Q: The target is the pentacotripeptide-repeat region of a PRORP domain-containing protein from Saliceae.

Target sequence: MCSYGLLPDLITYSILLDGLCKHDHLDEAIKLLQAMQESKIEPNNFIYTILIQGMCNFGKLESARELFSSLFVKGIQPDVVTFTVMISGLLRRGLSGEAYELFRKMADLGCLPNGCTYNVVIQGFLRKR

Starting minibinder: SPPLSEEEKSEILMAILILLIIAVARILRENSDGNYSEEFIQRLKEIVDKLIDAAFDIVEKMN

The two are predicted to dock like this:
Amino acid sequence: MCSYGLLPDLITYSILLDGLCKHDHLDEAIKLLQAMQESKIEPNNFIYTILIQGMCNFGKLESARELFSSLFVKGIQPDVVTFTVMISGLLRRGLSGEAYELFRKMADLGCLPNGCTYNVVIQGFLRKR
Amino acid sequence: SPPLSEEEKSEILMAILILLIIAVARILRENSDGNYSEEFIQRLKEIVDKLIDAAFDIVEKMN
């Protein structure tokens, strides 16, 4: 894997991680993430968001919550997409109070909700009635 | 020959996924004007999804 011009980049890993996460292959996704880091390619916010979304989609909410929280320790501030994915996951589990607190924290950190964020929140309210 | 252990199957699967990583990296580099269309990326993702499914099927059926 040390050939000139053949090293994978963040886009390459994101495509594979997205595929693994979409099909509930989270164990393999985590192993691939570790291989990425062993190759000295540090994951960014986008990579972690793919993992968080996969965890939320396949019922691993506690793992998603833990990974999301760890970003602050790693010095990676979640962006609007990361917050929106986590809020959506919480709302799908009926945890609207926690989702609201996260939505408010998003604004407090200067990460402005976008149209997708508002749609996620509105759809969560409509599902609950 | 003796059947493959679950650990050996996992190692083979990871080797296949690493080879897929290398193939995707080459495809992206050969189209490396830096301006990938959304359609190109989506089609690549669809192909990769199918190849991931195939890799899991192949490894699961190994003896």
């Amino acid at each position: 894997m040390c050939s000139y011009g053949l090293l994978p980049d963040l886009i390459t890993y994101s495509i594979l991680l997205d595929g693994l996460c979409k099909h509930d292959h989270l164990d393999e996704a985590i192993k691939l993430l570790q291989a990425m880091q062993e190759s000295k390619i540090e994951p960014n916010n986008f990579i972690y968001t793919i993992l968080i979304q996969g965890m939320c989609n396949f019922g691993k909410l506690e793992s998603a919550r833990e990974l999301f929280s760890s970003l602050f320790v790693k010095g990676i501030q979640p962006d609007v997409v990361t917050f929106t994915v986590m809020i959506s996951g919480l709302l799908r589990r009926g945890l609207s109070g926690e989702a609201y607190e996260l939505f408010r924290k998003m604004a407090d950190l200067g990460c402005l909700p976008n149209g997708c964020t508002y749609n996620v929140v509105i759809q969560g309210f409509l599902r609950k009635r | 020959s003796p059947p493959l252990s679950e650990e050996e199957k996992s190692e083979i699967l990871m080797a296949i996924l690493i080879l897929l990583i290398i193939a995707v990296a080459r495809i992206l580099r050969e189209n490396s004007d830096g301006n990938y269309s959304e359609e190109f990326i989506q089609r690549l993702k669809e192909i990769v999804d199918k190849l991931i499914d195939a890799a899991f099927d192949i490894v699961e059926k190994m003896n």

A: All structures and outcomes here are computed predictions, not measurements.

Q: The first variant swaps V to T at binder position 24, where the first helix rests against target T12 and L16. True or false: it and the starting design are predicted to bind about equally?

A: False; the variant is predicted to bind worse, with no reliable pose. Threonine has nearly valine's shape, so the likely cost is a hydroxyl beside greasy L16. The starting design remains the template, the best design so far.

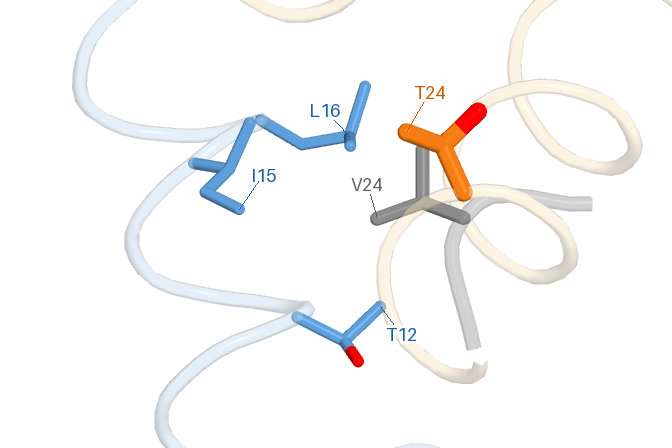
V to T at position 24, overlaid on the earlier pose near target T12, I15 and L16, with the old side chain gray, the new one orange and target residues blue. Dashes in these pictures mark polar contacts in a single prediction; the discussion ignores those that don't recur across predictions.

Q: Next come I to L at position 18, I to V at 21 and R to E at 26. Binder I18 grazes target L32, I21 contacts P8, T12, Y13, L16 and L32, and R26 brushes L6. Which way, if any, does predicted binding move?

A: Downward, and the binder's placement becomes uncertain. Two side chains change shape while another reverses charge, so no single swap can be blamed.

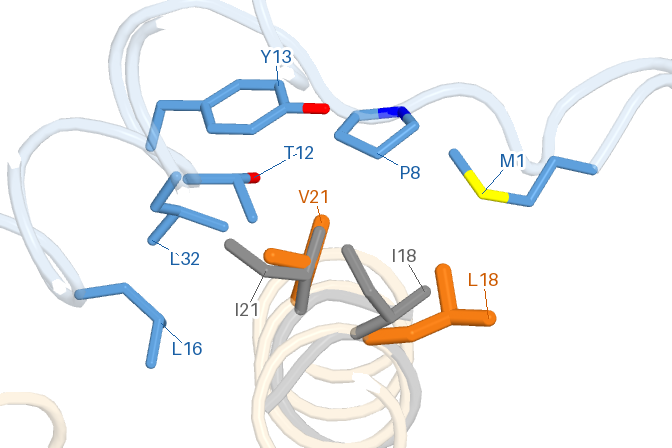
I to V at 21 and I to L at 18, overlaid on the earlier pose near target P8, L16 and L32.

Q: Take R to K at position 29 with L to A at 44. Binder R29 hydrogen-bonds to the backbone of target G5, and second-helix L44 leans on I15. Is this a predicted downgrade?

A: Yes, a downgrade, without a dependable pose. Lysine may replace arginine's hydrogen bonding poorly, or alanine may leave target I15 uncovered.

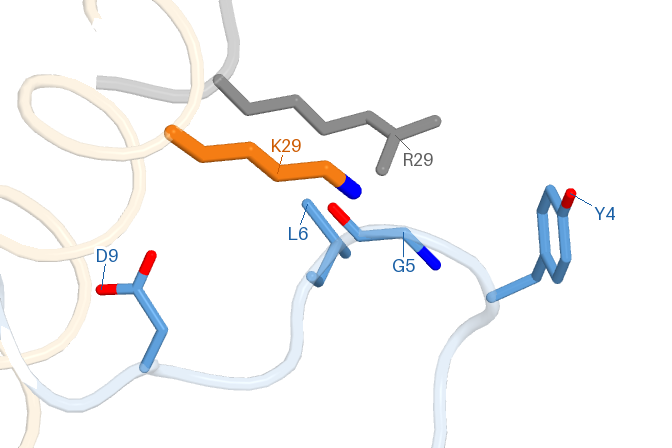
R to K at 29, overlaid on the earlier pose near target G5, L6 and D9.

Q: Predicted gain, loss or no change from E to K at position 6 with F to Y at 56? Binder E6 has no lasting target contact, while second-helix F56 meets target L20, H25 and E28.

A: A large gain, making this the template. Binder Y56 gives up target L20, keeps H25 and E28, and hydrogen-bonds to E28. Binder M14 shifts from target L32 to E28, and R29 loses its bond to G5. K6 stays clear of the target, so the tyrosine hydroxyl is the likelier cause, though it is not tested alone.

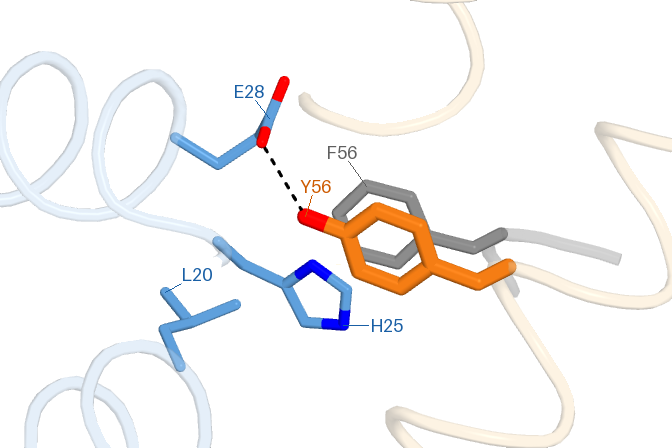
F to Y at 56, with target L20, H25 and E28.

Q: Now I to V at position 21 comes alone, where the isoleucine sits among target P8, T12, Y13, L16 and L32. Is it true that variant and template are expected to bind about equally?

A: No; the variant is expected to bind better and becomes the template. Binder V21 keeps those neighbors except T12, and M14 regains target L32. A smaller hydrophobic side chain may let the helix settle more comfortably. The earlier setback involving this swap may reflect its companions or the older template.

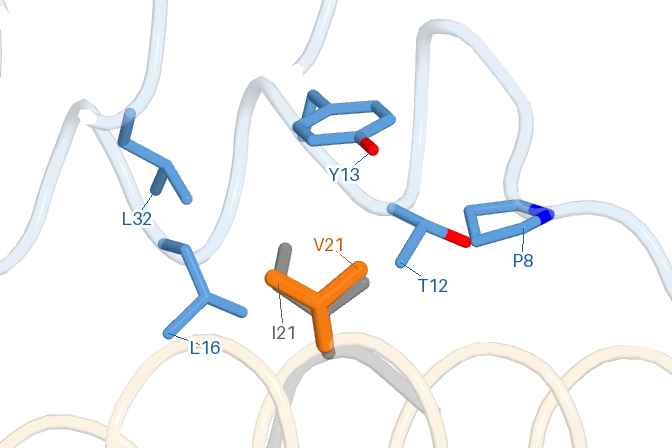
I to V at 21, with target P8, T12, Y13, L16 and L32.

Q: Consider L to K at position 13, V to N at 24 and A to Q at 25. The old residues touch target E28, the T12 and L16 pair, and P8, respectively. Where does modelled binding go?

A: Sharply downward, with no trustworthy pose. All three swaps make the contact face more polar. Asparagine at 24 fits the earlier trouble with threonine, though its share is unknown.

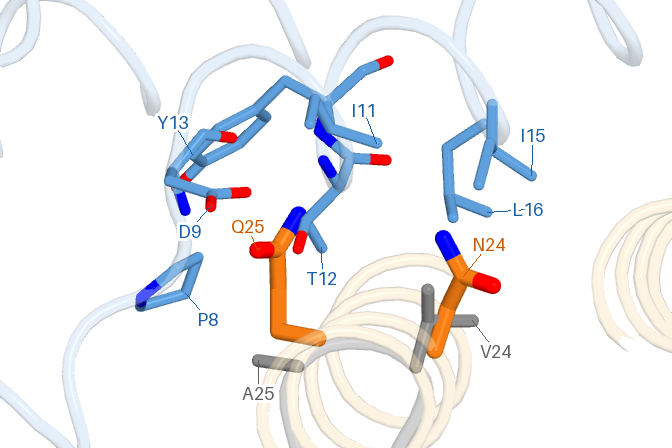
A to Q at 25 and V to N at 24, overlaid on the earlier pose near target P8, T12 and L16.

Q: What about M to R at position 14, L to Y at 20 and Y to T at 56? Binder M14 touches target E28, K31 and L32, L20 meets L16, and Y56 lies against H25 and bonds to E28. Should we expect a downgrade?

A: Yes, a large one, and no clear pose emerges. Arginine may be repelled by target K31, tyrosine may crowd L16, and threonine probably cannot reach E28.

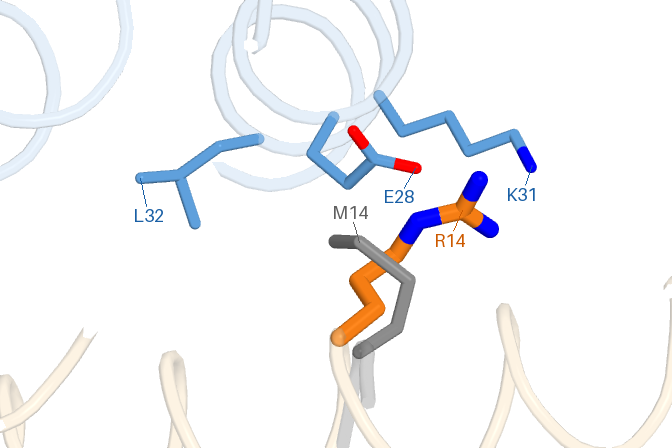
M to R at 14, overlaid on the earlier pose near target E28, K31 and L32.

Q: A to V at position 25 comes with I to T at 52. Binder A25 touches target P8, and second-helix I52 covers G19 and L20. Is a gain, a loss or no change predicted?

A: A large loss, with the binding position unresolved. Glycine leaves a hollow that the smaller, polar threonine probably fills poorly, although valine at 25 could contribute too.

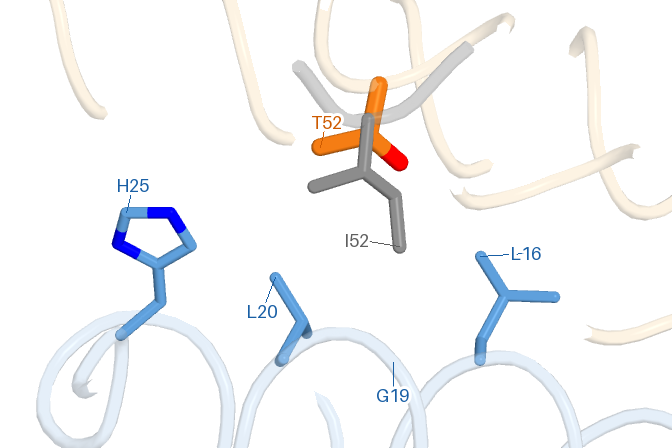
I to T at 52, overlaid on the earlier pose near target G19 and L20.

Q: The swaps are L to F at position 17 and R to T at 29. Binder L17 contacts target L20 and E28; R29 touches G5 and L6 and, in this template, bonds to G5's backbone. True or false: predicted binding stays about equal?

A: False; it is far worse. Binder F17 keeps the same neighbors, and T29 keeps the hydrogen bond but loses the packing. Binder L13 also leaves target E28, and loop residue Y36 leaves I11. The bulky ring or the shortened side chain may unsettle the fit.

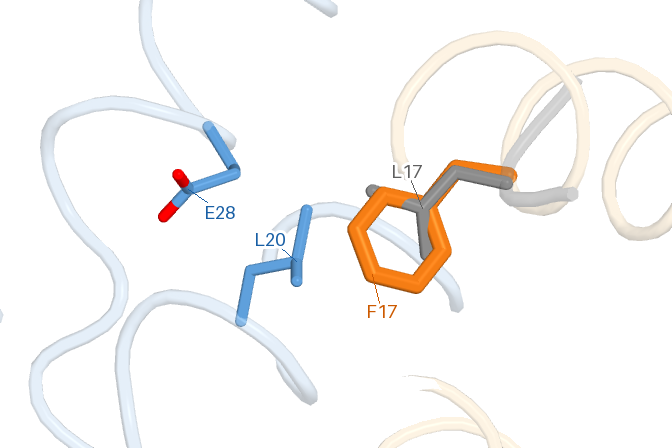
L to F at 17, with target L20 and E28.

Q: How does predicted binding respond to K to Q at position 45 with I to Y at 52? Binder K45 lies along target I15, and I52 over G19 and L20.

A: It falls steeply, leaving no convincing pose. Tyrosine may be too large for the space over target G19, though the lost charge at 45 could also matter.

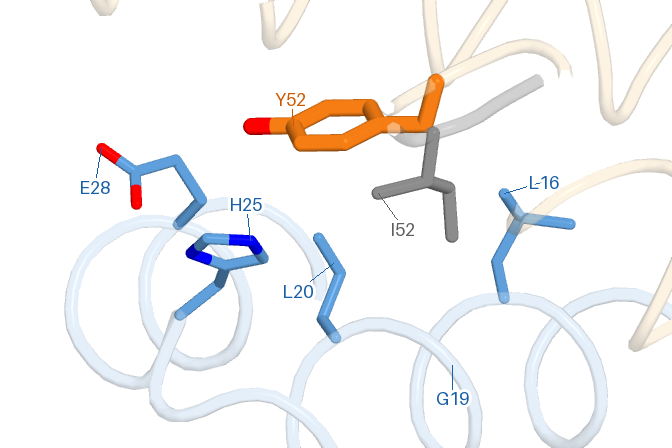
I to Y at 52, overlaid on the earlier pose near target G19, L20 and H25.

Q: Is I to V at position 52 alone, at that same contact with target G19 and L20, a computed downgrade?

A: Yes, a large one. Binder V52 only skims target L16, L20 and H25, and D49 loses its salt bridge to target K22. Together with the threonine and tyrosine variants, this suggests the site needs isoleucine's particular size and shape.

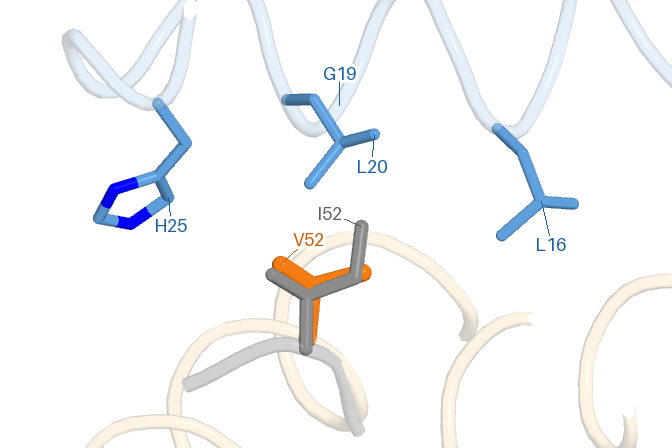
I to V at 52, with target L16, G19, L20 and H25.

Q: Next are L to R at position 28 and R to L at 29. Binder L28 rests on target I11 and T12, and R29 on G5 and L6. Do the predictions show gain, loss or no change?

A: A large loss. The binder shifts, and neither new residue holds a contact. Binder Y36, L44 and D49 lose target I11, I15 and K22, respectively. A charge facing hydrophobic I11 plausibly disrupts the fit, and leucine lacks arginine's hydrogen-bonding group.

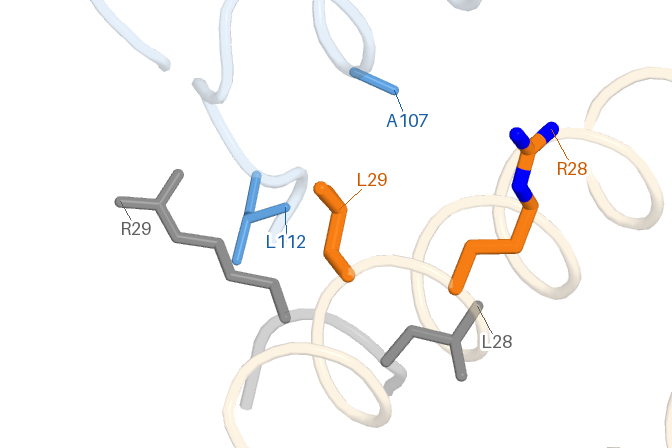
L to R at 28 and R to L at 29, with the old binder laid onto the new pose near target A107 and L112.

Q: Take M to L at position 14, K to E at 45 and Y to F at 56. Binder M14 meets target E28, K31 and L32, K45 meets I15, and Y56 touches H25 and bonds to E28. Are variant and template predicted to be about equal?

A: No; the variant fares far worse and has no settled pose. Phenylalanine cannot make the hydrogen bond, but the starting design finds a pose without it, so the other swaps may share responsibility.

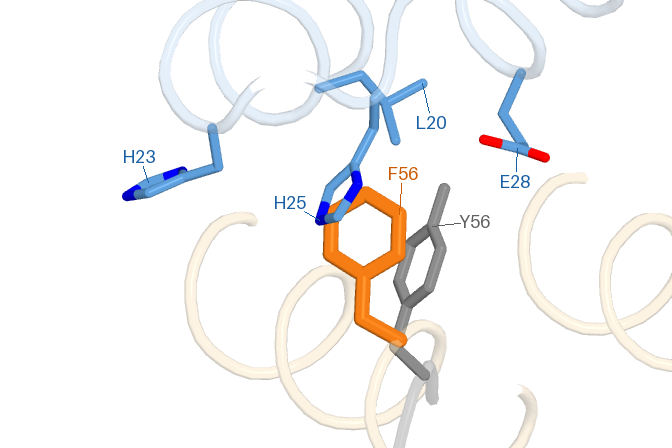
Y to F at 56, overlaid on the earlier pose near target H25 and E28.

Q: In what direction would L to T at position 20 with V to A at 48 move predicted binding? Binder L20 touches target L16, and second-helix V48 touches I15 and L16.

A: Downward. Binder T20 still reaches target L16, but A48 only grazes I15. Both swaps remove hydrophobic bulk, probably leaving this patch less well covered.

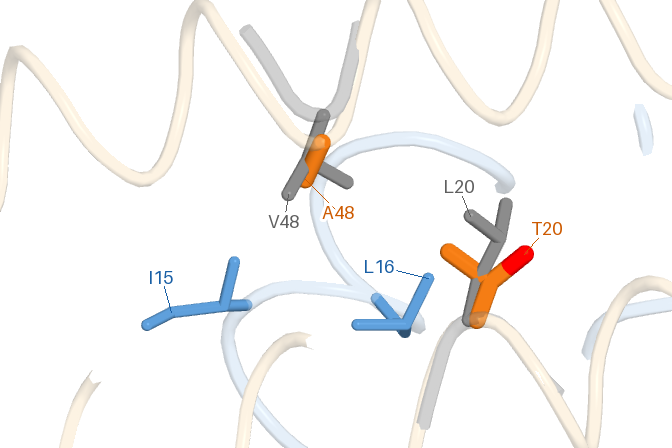
V to A at 48 and L to T at 20, with target I15 and L16.

Q: Consider L to I at position 20, A to T at 25 and K to R at 45, where the old residues touch target L16, P8 and I15, respectively. Is that an expected downgrade?

A: No, an upgrade, and the new template. Each position keeps its partner, while binder T25 also reaches target D9 and hydrogen-bonds to T12, including through the backbone. Binder L28 and R29 gain target P8, V21 trades P8 and L32 for T12, and V24 leaves L16. A small hydroxyl-bearing residue may suit this spot better than glutamine or valine, but no variant isolates it.

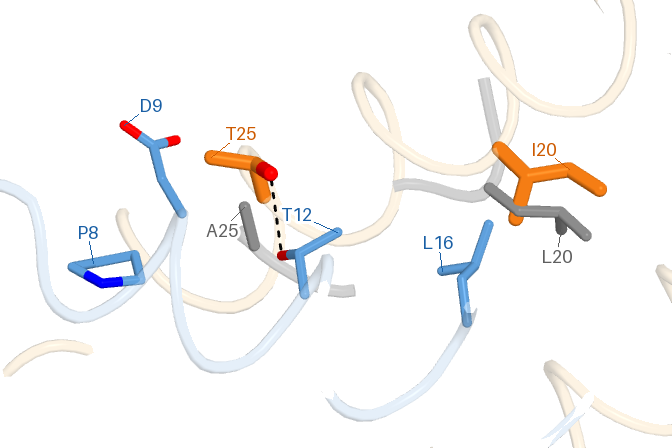
A to T at 25 and L to I at 20, with target P8, D9, T12 and L16.

Q: Now come M to V at position 14, V to A at 21 and K to R at 61. Binder M14 contacts target E28, K31 and L32, V21 contacts T12, Y13 and L16, and K61 has no regular partner. Predicted gain, loss or no change?

A: Loss. Binder V14 misses target L32, A21 touches only P8 and L16, and R61 stays clear. Binder T25 loses target D9 and its backbone bond to T12. New contacts, including a salt bridge from binder E7 to target K31, apparently cannot offset the thinner packing.

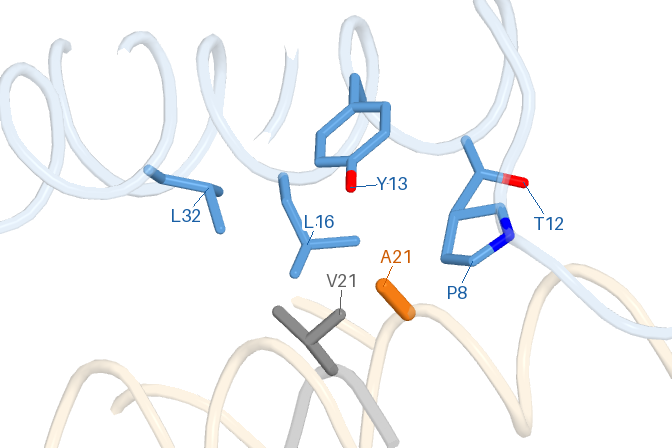
V to A at 21, with target P8, T12, Y13, L16 and L32.

Q: With V to P at position 21, which faces target T12, Y13 and L16, is it true that modelled binding stays about equal?

A: False; it is far worse, with no credible pose. Proline lacks the backbone hydrogen a helix needs and probably distorts the first helix mid-interface.

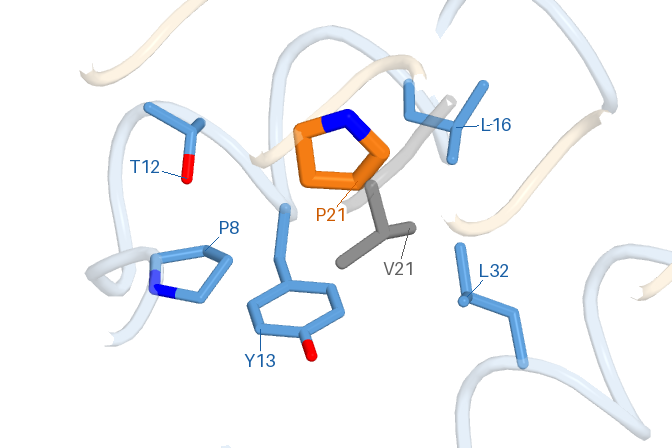
V to P at 21, overlaid on the earlier pose near target T12, Y13 and L16.

Q: Which design is best overall?

A: It carries E to K at 6, L to I at 20, I to V at 21, A to T at 25, K to R at 45 and F to Y at 56. It is predicted to bind far better than the start, with a confidently modelled interface.

Final sequence: SPPLSKEEKSEILMAILILIVIAVTRILRENSDGNYSEEFIQRLREIVDKLIDAAYDIVEKMN

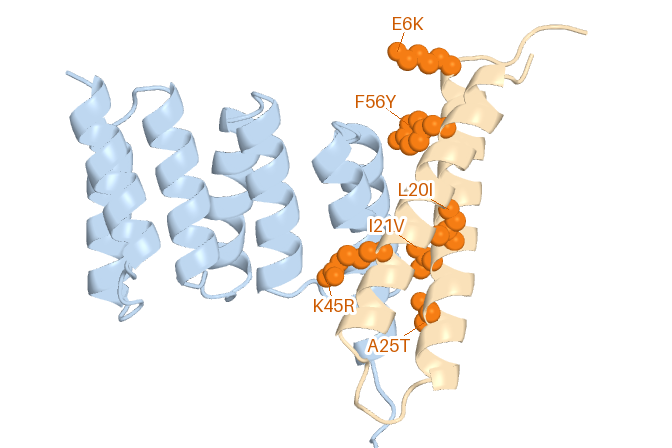
The final complex, with the target pale blue, the binder pale orange and side chains that differ from the start as orange spheres.

Q: What does this target want from a binder?

A: The predictions favor closely fitted hydrophobic side chains over target I11, I15, L16, G19, L20 and L32, supplied by binder positions 14, 17, 20, 21, 28, 44, 48 and 52. Single swaps give the clearest evidence: valine over isoleucine at 21, isoleucine over valine at 52, and valine over threonine at 24.

Around that core, they favor polar partners, though these come from combined swaps: binder Y56 for target E28, and T25 for T12. Binder R29, which forms a salt bridge with target D9 in the final model, also looks worth keeping. They disfavor proline in the first helix and, less certainly, charges, bulky rings or alanine in the hydrophobic core.